# Nanobody recognition of a SnoaL-like domain-containing protein

The target is a SnoaL-like domain-containing protein.

Target sequence: MALGNEETTIRALATRFFDAIEVGDIDTMISSFTPDAEIWHNTDEMVVSRDQTAQILSGMVQRIKNIKYANRRLAVFPGGFVQQHVLEGNRVHDGEKVRLPCALVCRVENAKITRLDEYFDSAHVETFRKFSSQSHV

Starting nanobody, numbered sequentially along the chain: QVQLQESGGGLVQAGGSLRLSCAASGSDLKDYFLGWYRQAPGKQRELVAVIFPRGTYDADSVKGRFTISRDNAKNTVYLQMDSLRPEDTAVYYCNAISAKNYRDDYWGQGTQVTVSS

Predicted structure:
């Protein structure tokens, strides 16, 4: 019973969070976290704040168009969720299609994310982040 | 490495305006996601606005009142603050995150803004 209500809440949170990023709704993304939430990526092993993550994601939605969190596989557990997906899009500067397969684990308290650990392959991340300094405005 | 220096803070009456500047040296700002943050006493530092090559983001608490902009020739980012309120009282910080690696970030020293009622 308690897990059923919690599961519904966590599933709604996860869906809203990624849907918001797809449309560049940074305010909804920010409000999905507690103010002191920690965001970590396996590629640099750094913990960054919610607000720094918002700054980074705001930049991402300007450099990659047609953002889609494709093939979402969401598993909810008590106090959190795991999602696997493919982050897809097209680089604005050259139109090239890019794909970033990901897995992430989130801790959730009171319908807000308190910790997000994201795992992806460094080779995919390199293609995702590529840009040309000559054509960039 | 980019170095950032804020200026333009001060004491202002509620309803008034200030323009903050963040001068950059050591690197070209066009390669960074640039932001303004603020920190009120006893509070966590919070994002106020971001500017990048083709757009901006403003936090809901300041939307319609604050405007981030930049002058690439002067390598400077600005925060125009209008309709100021006492709750805007804070130290304001400039931040740059590398658009190449999304990881390396640099902070200024901060400038105090005090809004009296």

All structures and outcomes here come from computational predictions of the binding interface, not from measurements.

## Y57L+I97T

The binder replacements Y57L in CDR2 and I97T in CDR3 together score below the starting design. In that design, Y57 rests against target I26, D27 and I30 and forms a hydrogen bond to D27, while I97 lies against target Q55 and I56 on another helix.

Leucine has neither a ring nor a side-chain hydrogen-bond donor, and threonine offers less nonpolar surface than isoleucine. Either loss could matter, but the variant cannot be placed reliably on the target, so its contacts are unknown. The starting design remains the running best.

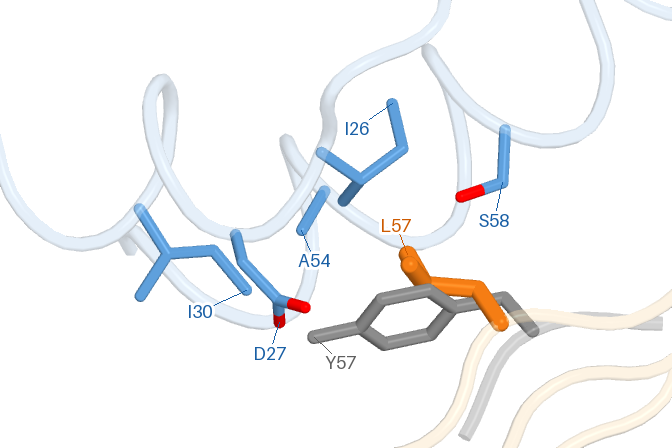
Binder Y57L near target I26, D27 and I30, with the variant overlaid on the earlier pose, the old side chain gray, the new one orange and target residues blue. Dashes in these pictures mark polar contacts in a single prediction; the description keeps to bonds found in a majority of the models.

## F33S

On its own, F33S in the binder's CDR1 is predicted to diminish binding. F33 makes a backbone hydrogen bond to target Q55 and spreads its ring over target I56, G59 and R63.

A glycine leaves a shallow hollow on a helix, which suits a flat aromatic ring. Serine could in principle keep the backbone bond, but it is probably too small to cover that surface. No dependable pose emerges to confirm this, and F33 stays.

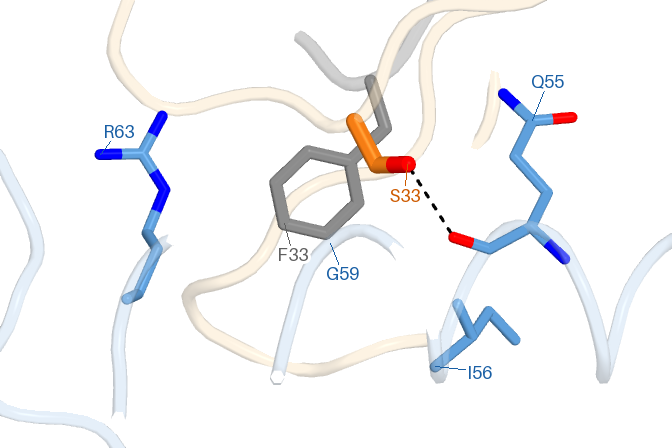
Binder F33S beside target Q55, I56, G59 and R63.

## G35W+D105L

Pairing G35W in CDR1 with D105L in CDR3 gives a variant that scores below the running best. Binder G35 only grazes target Q55, and binder D105 forms a hydrogen bond to target Q52.

Tryptophan may crowd the space beside Q55, and a leucine side chain cannot supply the bond to Q52. With the variant's placement uncertain, the two explanations cannot be separated. Neither replacement is kept.

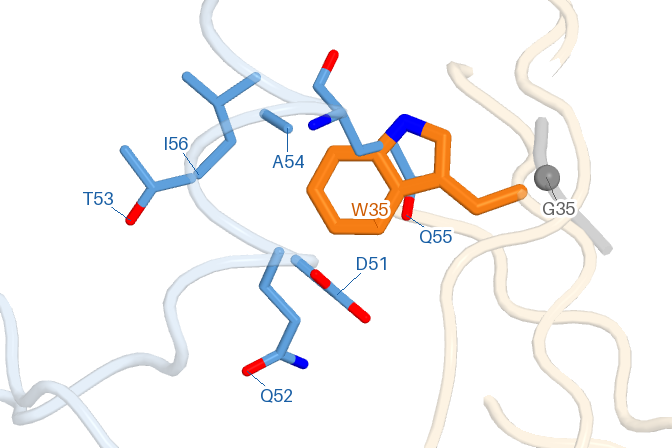
Binder G35W overlaid on the earlier pose, with target residues D51 through I56.

## K30D

K30D, a charge reversal in the binder's CDR1, is predicted to boost binding and becomes part of the running best. Neither lysine nor aspartate holds a steady contact with the target here. The gains appear in CDR3, where binder A99 adds a backbone hydrogen bond to target R63 and binder Y102 reaches target M60.

The effect therefore seems indirect. Aspartate may alter how the loops settle, or its negative charge may suit the neighborhood of target R63.

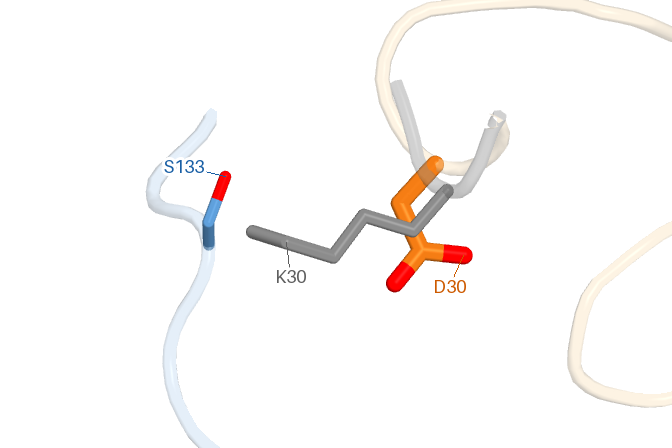
Binder K30D shown with target S133.

## F33S+K100D+R103K

With F33S in CDR1 and both K100D and R103K in CDR3, the binder scores far below the running best. Before the change, F33 covers target I56 and G59 and bonds through its backbone to Q55. Binder K100 has no lasting partner, and R103 leans on target D44 and M46.

The variant has no reliable pose. Losing the F33 ring is a likely contributor, since F33S is unfavorable alone, but the share of the CDR3 replacements is unknown. The running best is unchanged.

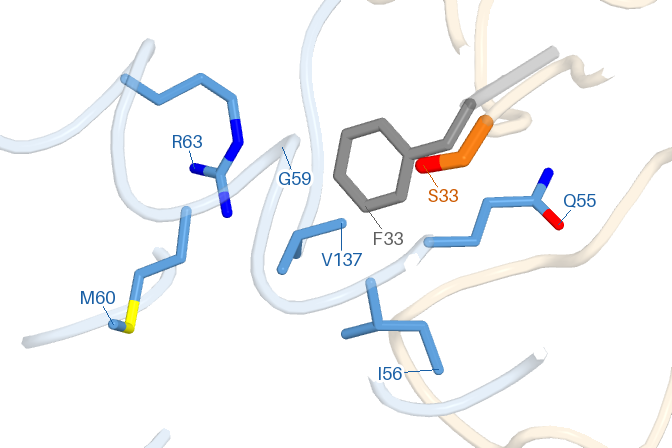
Binder F33S among target Q55, I56, G59, M60 and R63.

## N95S+R103L

The CDR3 pair N95S+R103L is predicted to diminish binding. Binder N95 forms a hydrogen bond to target Q55, which the shorter serine does not maintain. The binder also adopts a different pose. Whereas R103 lies against target D44 and M46, L103 settles among target M60, L87, L100 and F120 and makes a backbone hydrogen bond to target R63.

These nonpolar neighbors suit leucine, yet a good local fit need not improve the whole interface. The lost bond to Q55 or the rearrangement may outweigh it, and both replacements are dropped.

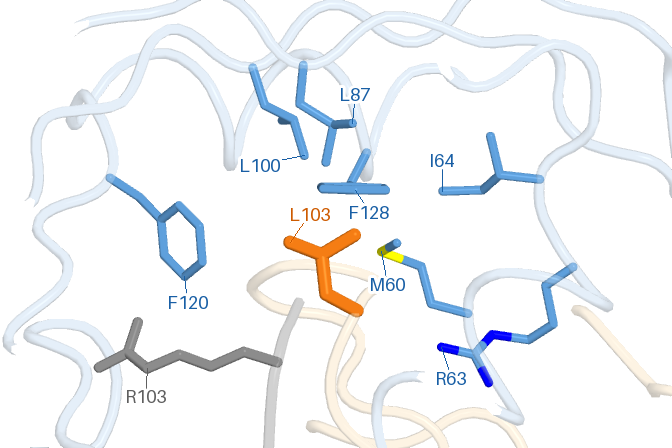
Binder R103L near target M60, R63, L87, L100 and F120, with the old binder overlaid on the new pose.

## G55S+I97D

A variant carrying G55S in CDR2 and I97D in CDR3 scores far below the running best and is set aside. Binder G55 has no consistent target contact, while I97 sits against target Q55 and I56.

Aspartate at position 97 would put a charge beside a nonpolar side chain, where shedding water is costly. That is a plausible cause, although the new pose is unresolved and losing the glycine could also strain CDR2.

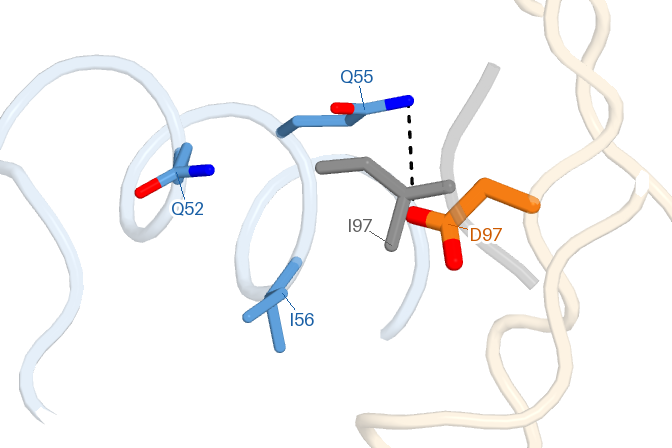
Binder I97D beside target Q52, Q55 and I56.

## I97S+A99Q

I97S+A99Q, both in CDR3, is predicted to diminish binding sharply and is not carried forward. In the running best, binder I97 meets target Q55 and I56, and the backbone of A99 bonds to target R63.

Serine removes most of the nonpolar surface at position 97, and glutamine might disturb the loop near R63, though no trustworthy pose shows either effect. Threonine, aspartate and serine at position 97 all occur in unfavorable variants. This suggests a need for a hydrophobic side chain, but none of them is tested alone.

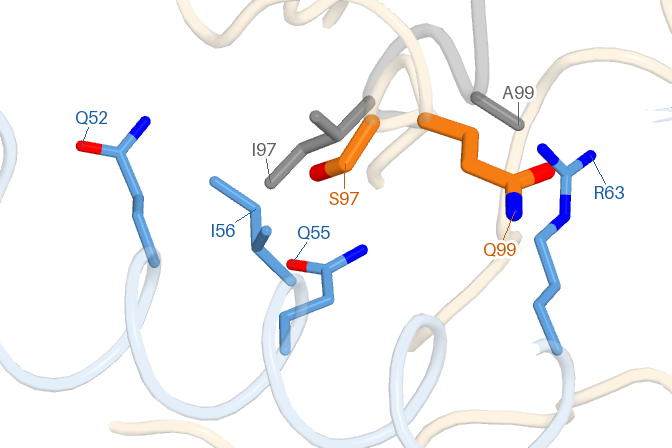
Binder I97S+A99Q overlaid on the earlier pose, with target Q52, Q55, I56 and R63.

## P53G+R103K

Combining P53G in CDR2 with R103K in CDR3 yields a variant that scores far above the running best and takes its place. Binder position 53 has no steady target contact before or after. K103 keeps the arginine's contact with target M46, though not the one with D44 in this model. Binder F52 trades target S58 for R63, and binder Y102 loses touch with target M60.

These modest shifts do not explain so large a gain. Glycine may free the backbone from the constraint of proline and let CDR2 fit the helix better, but neither replacement can be credited separately.

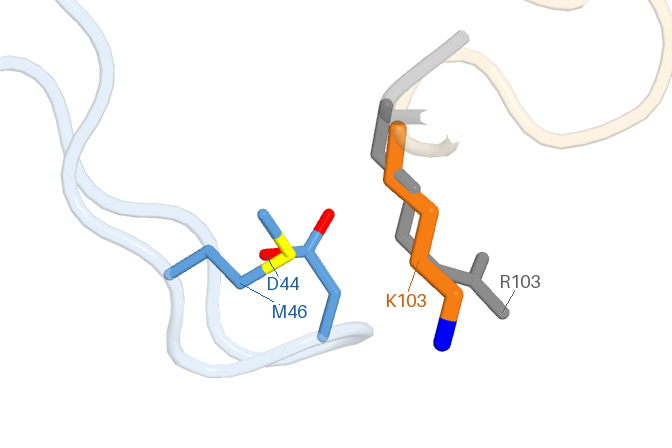
Binder R103K beside target D44 and M46.

## L34V+Y57W+D105N

L34V in CDR1, Y57W in CDR2 and D105N in CDR3 are together predicted to boost binding, and all are carried forward. Like the tyrosine before it, binder W57 covers target I26 and I30 and forms a hydrogen bond to D27, and it also presses against D27. Binder position 34 still only brushes target Q55, while N105 gives up the hydrogen bond to target Q52.

Elsewhere, target Q55 gains a contact with binder L47 and a backbone hydrogen bond from binder N95, and binder R54 reaches target V137. Tryptophan plausibly suits its patch because it joins a broad ring to a hydrogen-bond donor, although the gain belongs to the whole set.

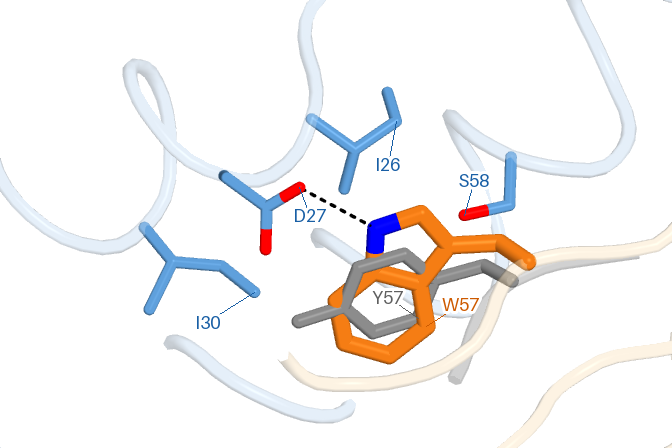
Binder Y57W with target I26, D27, I30 and S58.

## D31H+W57V+N95L

The variant with D31H in CDR1, W57V in CDR2 and N95L in CDR3 scores far below the running best and is discarded. Binder D31 makes only glancing contact with target S133 and H136. By contrast, W57 engages target I26, D27 and I30, and N95 bonds to target Q55 through both backbone and side chain.

Valine and leucine cannot form side-chain hydrogen bonds, and valine covers much less surface than tryptophan. The new contacts cannot be assigned, but the result agrees with the earlier variants containing Y57L and N95S.

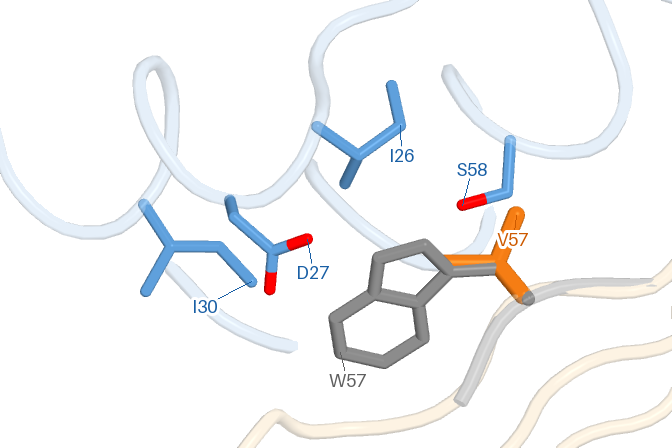
Binder W57V overlaid on the earlier pose, near target I26, D27, I30 and S58.

## F52D+R54D

The CDR2 replacements F52D+R54D are predicted to boost binding, giving a new running best. Binder F52 lies against target G59, R63 and H136, whereas D52 contacts G59, Q62 and R63 and forms a salt bridge with R63. Binder position 54 leaves target V137 and now only skims Q62.

Target R63 also gains a backbone hydrogen bond from binder D30 and a contact with binder A99, and the backbone of binder N101 bonds to target R129. Some packing by binder L47 and W57 is lost. A more negative CDR2 probably complements R63 well enough to repay these losses.

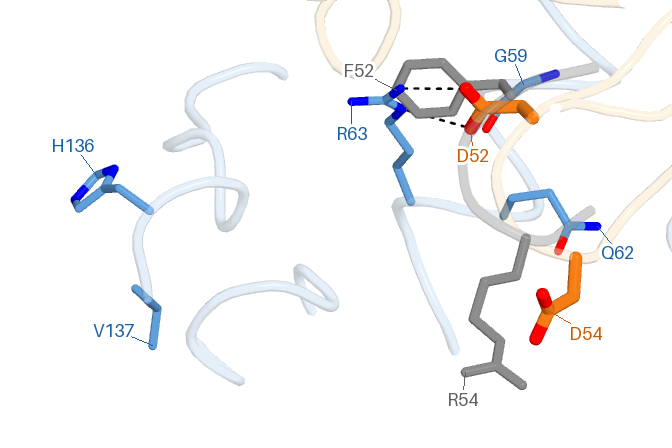
Binder F52D+R54D with target G59, Q62, R63, H136 and V137.

## V34T+A99Y

V34T in CDR1 with A99Y in CDR3 scores about level with the running best. Binder T34, like valine, scarcely reaches target Q55. Y99 retains the alanine's contacts with target R63 and F131 and adds a hydrogen bond to the F131 backbone.

Target R63 gains a salt bridge with binder D30 and a backbone bond from binder Y32. However, binder N101 loses its bond to target R129, and binder Y102 loses contact with target M60. The gains and losses appear to cancel, and the pair is not adopted.

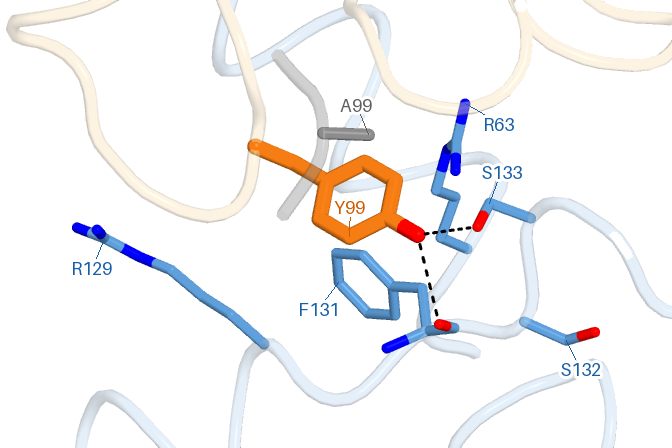
Binder A99Y near target R63, R129 and F131.

## D31Y+F33H

Predicted binding is essentially unchanged by the CDR1 pair D31Y+F33H. Binder D31 touches target F131, while Y31 lies along target S132, Q134 and H136 and forms a hydrogen bond to Q134. H33 preserves the backbone bond to target Q55 and the cover over I56 and G59, exchanging R63 for F131.

Among other shifts, binder L47 gains contact with target A54 and Q55, and binder K63 loses its salt bridge with target D27. Histidine's flat ring seems able to stand in for phenylalanine, at least alongside Y31. The running best keeps D31 and F33.

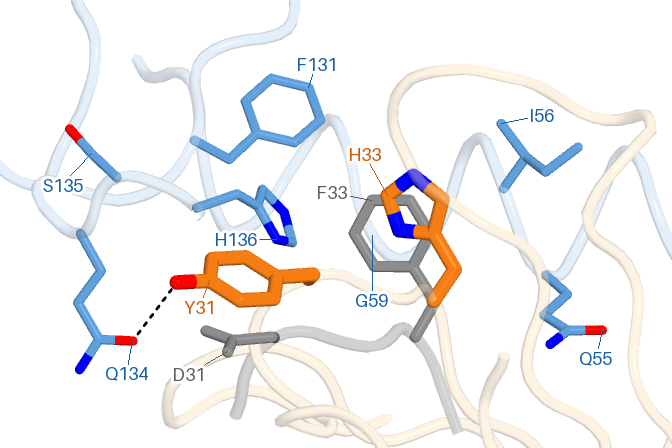
Binder D31Y+F33H with target Q55, I56, G59, F131, Q134 and H136.

## F33N+D58Y

With F33N in CDR1 and D58Y in CDR2, the binder scores below the running best. N33 keeps the backbone bond to target Q55 and adds hydrogen bonds to that residue's backbone and side chain, but it gives up the ring's contacts with target I56, G59 and R63. Binder D58 is marginally in touch with target D27, and Y58 finds no steady partner. Binder D30 also loses its backbone bond to target R63.

Extra hydrogen bonds apparently do not make up for the ring, a reading consistent with F33S and F33H, though D58Y may contribute. Neither replacement is retained.

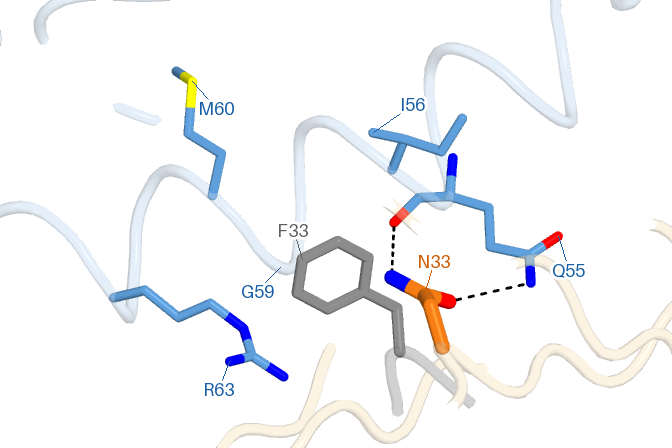
Binder F33N beside target Q55, I56, G59, M60 and R63.

## The final design and the target's preferences

The best design overall carries K30D+L34V+F52D+P53G+R54D+Y57W+R103K+D105N. It scores far above the starting design, and its interface is predicted with confidence.

Final nanobody: QVQLQESGGGLVQAGGSLRLSCAASGSDLDDYFVGWYRQAPGKQRELVAVIDGDGTWDADSVKGRFTISRDNAKNTVYLQMDSLRPEDTAVYYCNAISAKNYKDNYWGQGTQVTVSS

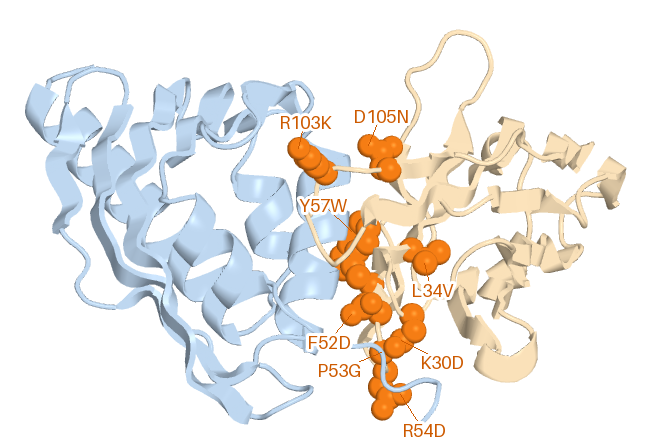
The final complex, with the target pale blue, the binder pale orange and side chains that differ from the start as orange spheres.

The predictions favor a binder that covers the target helix from D51 to R63. Binder position 33 does best with a flat ring over target I56 and G59, and position 97 appears to need a hydrophobic side chain beside target I56. Target Q55 is the polar center, held by hydrogen bonds from binder Y37, N95 and the backbone of F33. Binder framework residue L47 holds target D51 at one end of the helix. At the other, an aspartate at binder position 52 pairs with target R63, in a favored setting that includes binder D30, G53 and D54.

Beside this helix, target I26, D27 and I30 favor an aromatic hydrogen-bond donor at binder position 57, with tryptophan in the best design. CDR3 completes the interface: binder Y102 lies against target I56, M60 and R129, binder A99 and K100 meet target F131, and binder K103 rests on target D44 and M46 in the final model.

The predictions argue against small polar residues at binder position 33. Less directly, because these replacements occur only in combinations, they also disfavor polar or charged residues at 97, aliphatic residues at 57, loss of the asparagine at 95 and a bulky residue at 35. They favor keeping the nonpolar cover on the helix and the bonds to target Q55, with negative charge placed near target R63.